# Fitting a minibinder around a phenylalanine on NreC

A phenylalanine sat in the middle of this site on the oxygen regulatory protein NreC from Planctomycetota, its ring flanked by the acidic and basic side chains of the same helix. The starting design, a 67-residue minibinder, met that surface with two helices joined by an acidic loop. Every structure and outcome described here was predicted by computer, and none was measured.

Target sequence: MSSIPKSVVLVDNHPVVVDSLTNRLNASGDFNVVASVSNSDKAFFDIMERVPDIVVMEMELPGRGATAVAEQVLQRLPATKIVVFTSYDADIYLDFALKVGVSGYILKTEPLDVLVEGLKSVCTGEKVYSASILDRLDFDPDQGEYFVKTHSYLSTLTLRQLQVLRHLVRGESVKEVAKTMTLSERAIESHKYRIMQKLGIHDRVELARFAIREGLMPA

Starting binder: MSLEEIFLIQLKGLLSDDDDDDDESEEEKVKYLLKVLVEYEPEKAGDDKAKYYYEYDGGDLKKYEIK

Backbone model:
């Protein structure tokens, strides 16, 4: 077995988190951070070029969406492990992460040591979760997989609709969301209409309350 | 794997029917990904100037050196 540290790509748009993780991982002797990227689409180029051992990524990032990147990376690079390190704990994110086969889901409320020790376990083939996340999961012994105990009302949304919803609940206008996601205003209006119908939401006050209740916004 | 190959993989993923009601044309998706690639390449090298530009012709991505 090689003594070479495991290569890590960090995908996060918070510089303090990236700096703290980079310093801690590089000092460990077990890991080497080879890149950090703040945009999900640029991350796909970087990950596919470097073929890292581990990707540590946020669920919410600039670009077209971290979830599509995670899915494509795991399909094409079967030896690469993805561990989610995020502030977001909504059930729909957990459902997606479990579906695409990430190796871990660690909340940013945890000390960094929890993440670092978790990455060591991931390297041995284990899956790792923050305790509060694990409490919301059941294990299917027939398939050897975890699943979310209860489905949220959000499970009726597509991933694209979820992305649009998150931008809207942050207070972005349709014009701003369209610019951010590089879609037409008409496309965003269509998504907004369908989201509102699926959720039964009629105005922005209802939308904001829903977003906080469902964990789409950090508290 | 080359950046050109990676671009085509990512473009194929954007062009597949993976989300409902994506009204964006192929041309718009190509323009977006070209912007991402052109920004990514110099950042990776630690440069502040692009060395290449790219053209997409409906199946291939061609790379040209900036003179």
């Amino acid at each position: 077995m090689s003594s070479i540290p495991k290569s890590v790509v960090l995908v996060d748009n918070h510089p303090v988190v990236v700096d703290s993780l980079t310093n801690r991982l590089n000092a460990s002797g077990d890991f080497n951070v080879v890149a950090s990227v703040s945009n999900s689409d640029k991350a796909f180029f970087d990950i596919m070029e470097r073929v890292p051992d581990i990707v540590v990524m946020e669920m919410e990032l600039p670009g077209r969406g971290a979830t599509a990147v995670a899915e494509q990376v795991l399909q094409r690079l079967p030896a690469t492990k993805i561990v989610v390190f995020t502030s977001y704990d909504a059930d729909i994110y957990l459902d997606f992460a479990l579906k695409v086969g990430v190796s871990g889901y660690i909340l940013k409320t945890e000390p960094l040591d929890v993440l670092v020790e978790g990455l060591k376990s991931v390297c041995t083939g284990e899956k790792v979760y923050s305790a509060s996340i694990l409490d919301r999961l059941d294990f299917d012994p027939d398939q050897g997989e975890y699943f979310v105990k209860t489905h949220s009302y959000l499970s009726t949304l597509t991933l694209r609709q979820l992305q649009v919803l998150r931008h809207l609940v942050r207070g972005e206008s349709v014009k701003e969301v369209a610019k951010t996601m590089t879609l037409s205003e008409r496309a965003i209006e269509s998504h907004k209409y369908r989201i509102m119908q699926k959720l039964g939401i009629h105005d922005r006050v209802e939308l904001a309350r829903f977003a906080i209740r469902e964990g789409l916004m950090p508290a | 794997m080359s950046l050109e190959e990676i671009f085509l993989i990512q473009l194929k993923g954007l062009l597949s029917d993976d989300d409902d009601d994506d009204d964006e044309s192929e041309e718009e998706k190509v323009k977006y990904l070209l912007k991402v690639l052109v920004e990514y390449e110099p950042e990776k090298a630690g440069d502040d100037k692009a060395k290449y530009y790219y053209e997409y012709d409906g199946g291939d991505l061609k790379k040209y050196e900036i003179k």

The phenylalanine, NreC's Phe45, touched Ile6 and Phe7 on the binder's first helix and Val36, Leu37 and Tyr40 on its second. The binder's loop reached toward the target's Arg64, Arg160 and Arg194. A script chose the mutations, making each variant from the best binder so far, here called the working design.

## The acidic loop and the rim of Phe45

The first variant was D21K/Y32T/E39Q. Binder Asp21 and Glu39 had formed salt bridges with the target's Arg194 and Lys42, respectively, while Tyr32 hydrogen-bonded to target Asp41 and lay against Arg64 and Thr182. Predicted affinity decreased sharply, and the binder could not be placed reliably. A reversed charge, a neutralized charge and a missing ring could each have contributed.

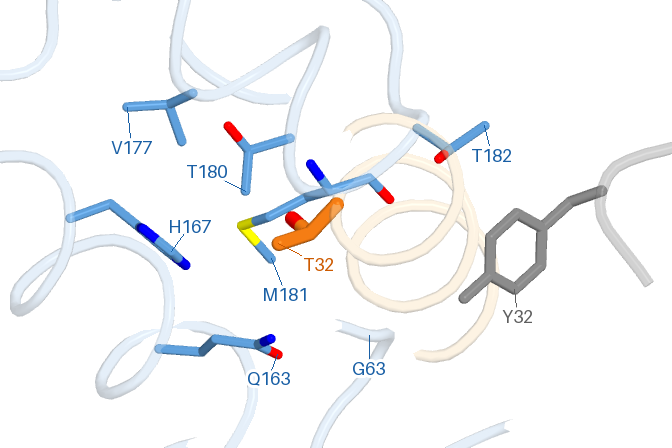
Y32T overlaid on the earlier pose, with the old side chain gray, the new one orange and target residues, including Gly63, Met181 and Thr182, blue. In every panel, a dashed line is a polar contact in that particular model; the text goes by what most predictions agree on, which may be fewer bonds.

F7M/E43N changed the binder's Phe7, which rested on target Phe45, and Glu43, which paired with target Lys42. The modelled interaction got weaker. Met7 still reached Phe45 and binder Leu14 picked up target Arg64, but Asn43 had no lasting partner. The cost may have come from losing the salt bridge, the ring-to-ring contact or both.

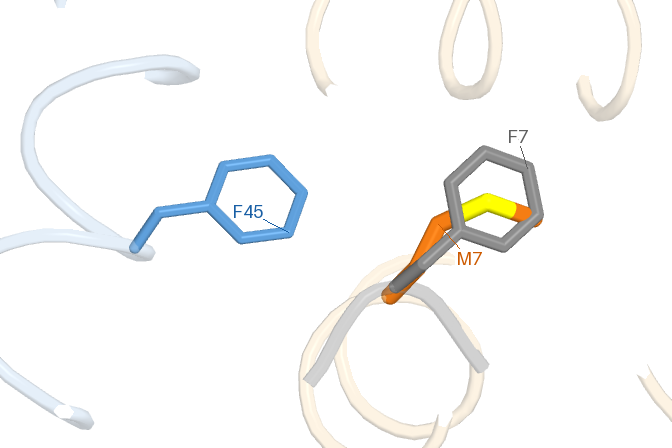
F7M beside the target's Phe45.

In F7H/D22E, the same binder ring changed along with Asp22, the salt-bridge partner of target Arg160. This pair was predicted to be strongly deleterious, and no dependable binding arrangement emerged. Histidine is more polar than phenylalanine and glutamate longer than aspartate, so even these similar shapes may have fitted poorly.

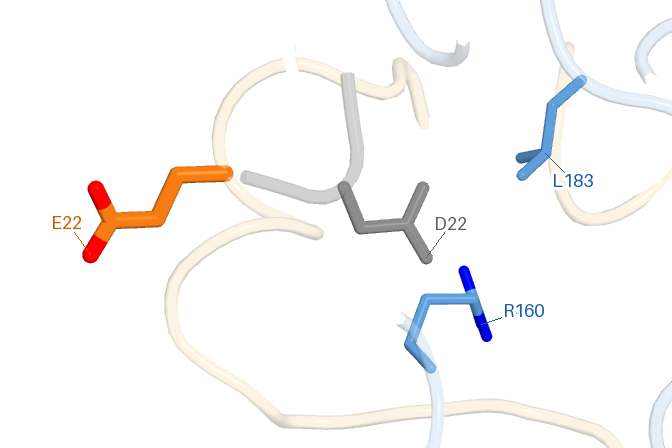
D22E overlaid on the earlier pose, near the target's Arg160 and Leu183.

I9A/D19T/L37D spanned the binder's interface: Ile9 had touched the target's Phe44 and Arg76, Asp19 its Arg160, and Leu37 its Phe45. Predicted affinity was far lower, with the binder's position left uncertain. Putting a carboxylate against an aromatic ring was plausibly costly, though the other mutations may have shared the blame.

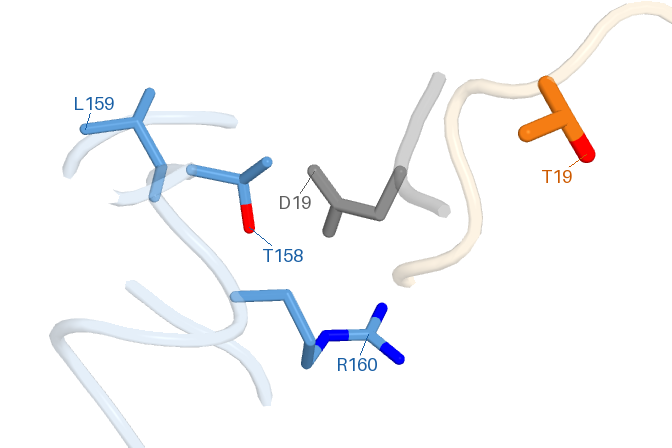
D19T overlaid on the earlier pose, with the target's Thr158, Leu159 and Arg160.

## The two helices and their neighbours

Next came I6V/D22Y. Binder Ile6 had nestled among the target's Phe44, Phe45, Met48 and Glu49, while Asp22 paired with target Arg160. The modelled interaction became much weaker. Val6 no longer reached Glu49, Tyr22 leaned on target Arg194 instead of Arg160, and binder Asp21 lost its hold on Arg194. Thinner packing and the loss of the loop's salt bridges were both possible causes.

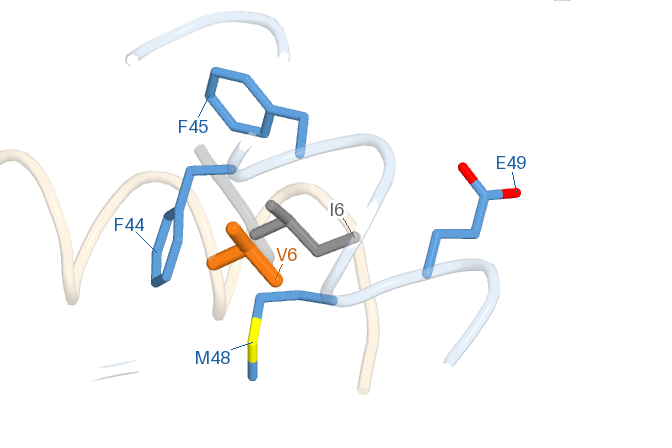
I6V among the target's Phe44, Phe45, Met48 and Glu49.

Q10Y/G13Y placed tyrosines about a turn apart on the first helix. Binder Gln10 had hydrogen-bonded to the target's Asp41 and touched its Phe44, whereas Gly13 only grazed target Gln72. Predicted affinity increased, and this variant became the working design. Tyr10 kept the glutamine's contacts and added packing against target Asp41 and Ala68. Tyr13 lay on the target's Ala68 and Gln72 and hydrogen-bonded to its Glu71. Tyrosine probably suited this mixed surface by offering both a broad ring and a hydroxyl, although neither mutation was tested alone.

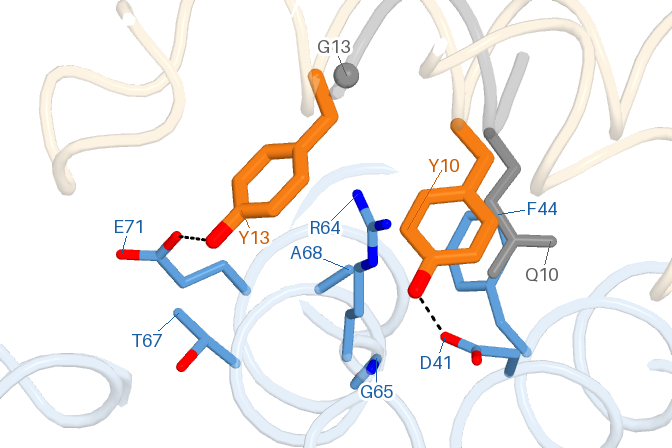
Q10Y and G13Y with target residues including Asp41, Phe44, Ala68 and Glu71.

D18E/Y40K combined binder Asp18, which had no regular partner, with Tyr40, which covered the target's Lys42, Phe45 and Asp46 and hydrogen-bonded to its Glu49. The result was a large decrease in predicted affinity. Lys40 formed salt bridges with Asp46 and Glu49, but binder Glu43 and Lys44 lost theirs, and binder Asp19 lost a hydrogen bond to target Thr158. The new charge pairs apparently could not make up for the ring and the disturbed neighbours.

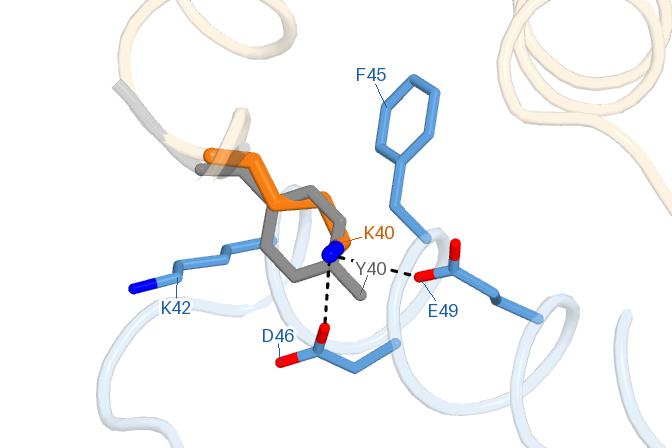
Y40K facing the target's Lys42, Phe45, Asp46 and Glu49.

With I6N/E24Q, amides replaced binder Ile6, in the patch around target Phe44 and Phe45, and Glu24, which paired with target Arg64. Predicted affinity was lower. Asn6 retained only target Phe45 and Met48, and Gln24 held Arg64 by a hydrogen bond. Binder Leu3, Phe7 and Asp19 lost contacts, although Asp22 gained the target's Arg64 and Leu33 its Phe45. A polar residue at position 6 may have loosened the start of the helix.

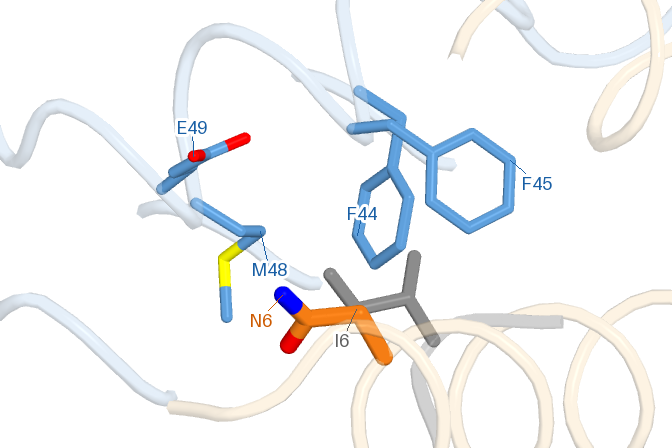
I6N with the target's Phe44, Phe45, Met48 and Glu49.

L14T/L37N exchanged two binder leucines: Leu14 had no persistent contact, and Leu37 bordered target Phe45. The modelled interaction got far weaker, and no trustworthy complex was found. As with L37D, the outcome suggested that position 37 needed to stay nonpolar, though both mutations had company.

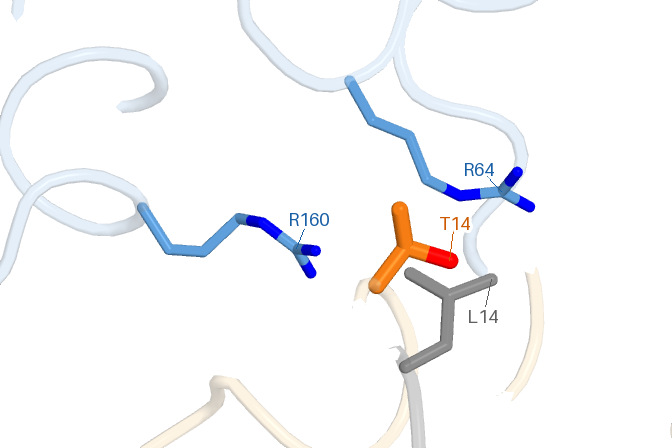
L14T near the target's Arg64 and Arg160.

L3N/Y40D altered two binder residues that met target Glu49, Leu3 by packing and Tyr40 by its hydrogen bond. The combination was predicted to be highly deleterious and gave no settled placement. Aspartate at position 40 would have uncovered part of the target's Phe45 and may have been repelled by its Asp46 and Glu49.

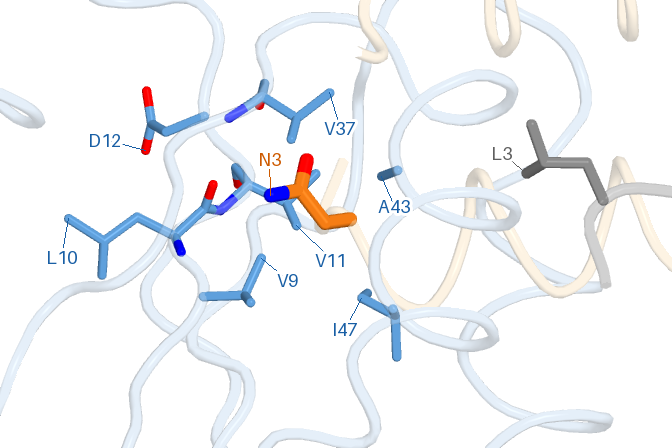
L3N overlaid on the earlier pose, with target residues including Val37, Ala43 and Ile47.

In Y10S/L11I/G59I, only binder Tyr10 had been in steady contact, with the target's Asp41, Phe44 and Ala68. Predicted affinity decreased steeply, and the binding geometry became uncertain. Serine was probably too small to fill the tyrosine's place, but effects of the other mutations on the binder's fold could not be excluded.

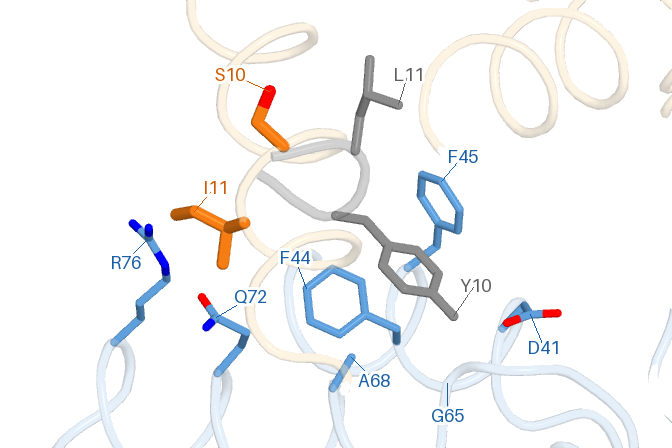
Y10S and L11I overlaid on the earlier pose, near the target's Asp41, Phe44, Phe45 and Ala68.

## Around the target's arginines and Thr182

F7N/D21E changed binder Phe7, on target Phe45, and Asp21, which in this working design paired with target Arg160. Predicted affinity was much lower, and the complex was too uncertain for its contacts to be read. Asparagine, like histidine before it, may have been too polar a neighbour for Phe45, although both came with a loop mutation.

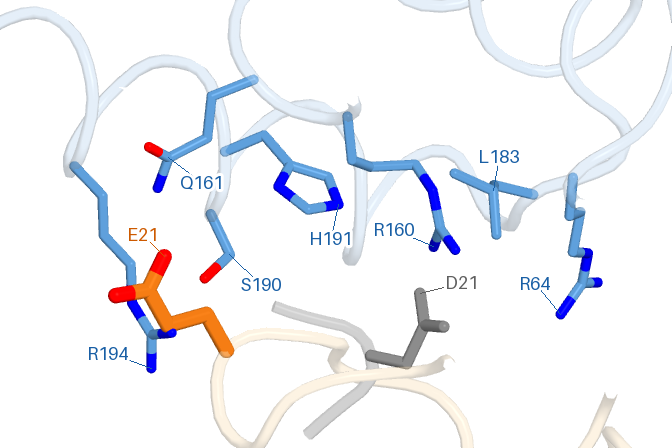
D21E overlaid on the earlier pose, with target residues including Arg64, Arg160 and Arg194.

L14W/Y53R involved binder residues with no consistent hold on NreC, Leu14 on the first helix and Tyr53 on a strand. The modelled interaction got stronger, and both mutations joined the working design. Trp14 lay against target Arg64, while Arg53 remained without a partner. In the binder's loop, Asp21 gained a backbone hydrogen bond to target Arg194, Asp22 met target Ala187 and His191, and Asp19 lost its hydrogen bond to target Thr158. An indole ring pairs well with arginine, making Trp14 the likelier, though unproven, contributor.

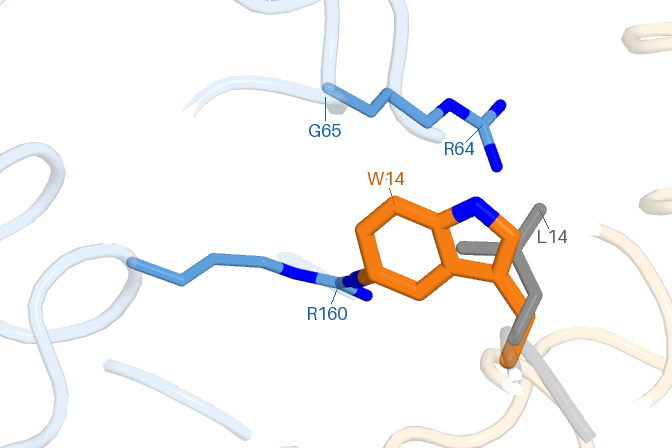
L14W beside the target's Arg64, Gly65 and Arg160.

Y32E/E43W replaced binder Tyr32, which touched the target's Asp41, Arg64 and Thr182, and Glu43, the partner of target Lys42. A large drop in predicted affinity followed. Neither new side chain kept a stable contact, and the binder shifted, with its Asp19, Asp22 and Val36 losing some packing. A glutamate facing Asp41 may have turned a hydrogen bond into a repulsion, while tryptophan could not supply the salt bridge to Lys42.

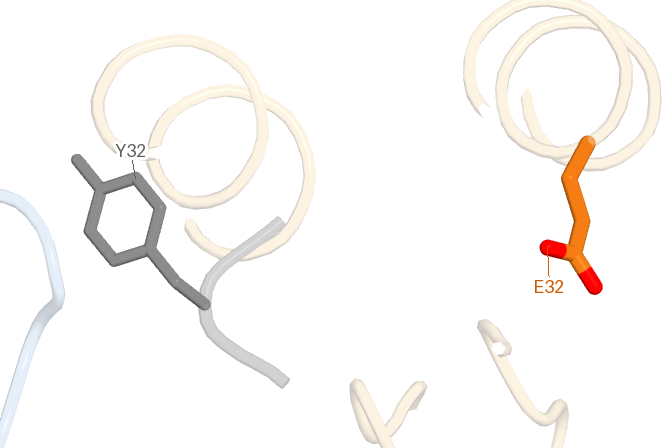
Y32E, with the old binder overlaid on the new pose.

F7H/Y13E changed the binder's Phe7, against target Phe45, and Tyr13, against target Ala68, Glu71 and Gln72. Together they were predicted to be severely deleterious, leaving no convincing bound structure. Glu13 would have brought a negative charge close to Glu71, but F7H had already appeared in a much weaker prediction and could also have been responsible.

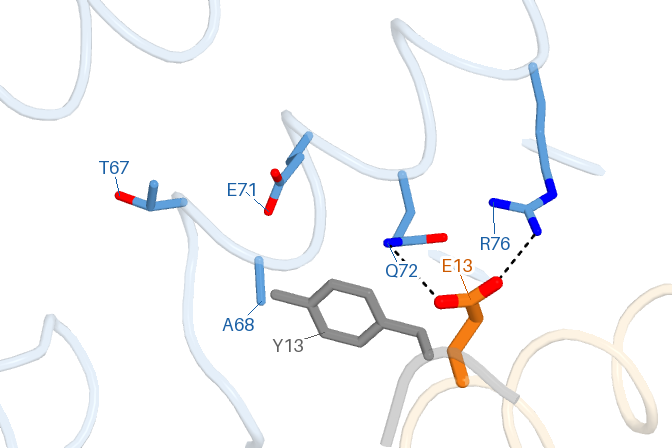
Y13E with target residues including Ala68, Glu71 and Gln72.

## The binder's loops

In D23G/E24L/P42I, binder Asp23 had only brushed the target's Arg186 and Ser190, Glu24 had paired with its Arg64, and Pro42 had no regular contact. Predicted affinity was higher, so all three mutations were carried forward. Leu24 rested on target Thr182, Gly23 skimmed target Ser184, Arg186 and Ala187, and Ile42 found no partner. Binder Glu39 added packing against target Lys42, while Asp21 released target Arg194 and Asp22 lost its salt bridge to target Arg160. Nonpolar packing, a more pliable loop or a helix freed of proline might have outweighed those losses.

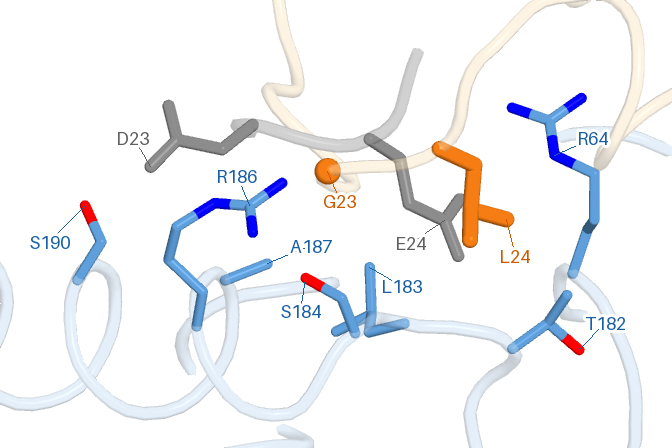
E24L and D23G near target residues including Arg64, Thr182, Ser184 and Arg186.

D48K/D57K reversed the charges of two binder loop aspartates, neither in sustained contact with NreC. The variant was predicted to be about neutral, and the working design stayed as it was. Neither lysine engaged the target, which probably explained why these reversals mattered so little.

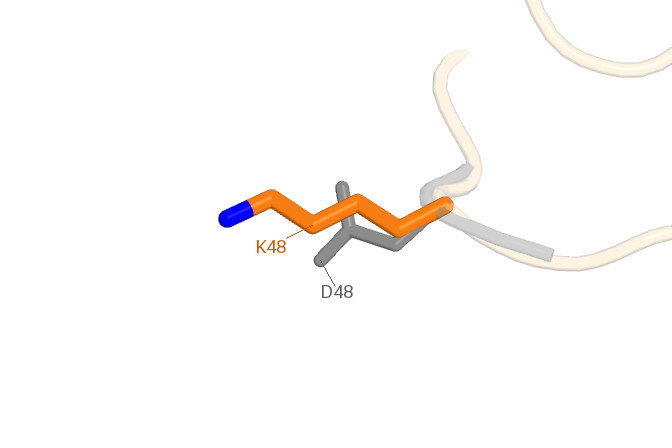
D48K on a binder loop.

## What the NreC surface asked of a binder

The best design overall carried Q10Y/G13Y/L14W/D23G/E24L/P42I/Y53R. Its predicted affinity was far higher than that of the starting binder, and its interface was modelled with confidence.

Final binder: MSLEEIFLIYLKYWLSDDDDDDGLSEEEKVKYLLKVLVEYEIEKAGDDKAKYRYEYDGGDLKKYEIK

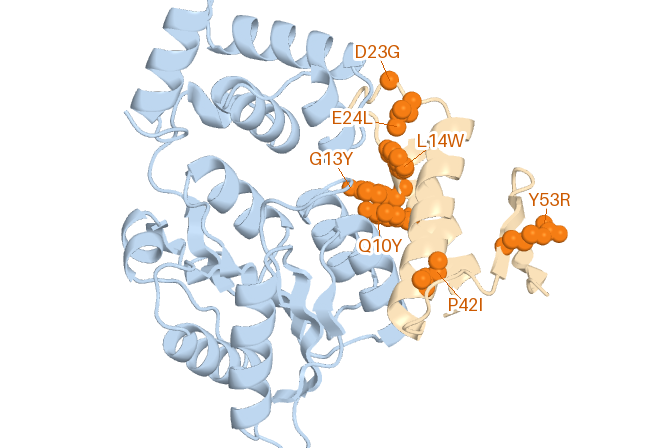
The whole final complex, with the target pale blue, the binder pale orange and side chains that differ from the start shown as orange spheres.

The predictions favored a nonpolar collar around the target's Phe44 and Phe45, built from binder Ile6, Phe7, Ile9, Val36 and Leu37. Where that patch met acidic residues, they favored tyrosines able both to pack and to hydrogen-bond: binder positions 10 and 32 for target Asp41, 13 for target Glu71, and 40 for target Glu49. The preferred design also set Trp14 against the target's Arg64 and Thr182, with Leu24 on Thr182 as well. At the edge, it kept binder Glu39 and Glu43 opposite target Lys42, and binder Lys44 opposite target Glu49.

The same predictions argued against small or polar residues in the collar, and against trading the interface tyrosines for charged or short side chains. They favored a loop that remained largely acidic near the target's arginines, although some of its salt bridges could be given up. Because every variant combined mutations, these preferences were better supported as a pattern than at any single position.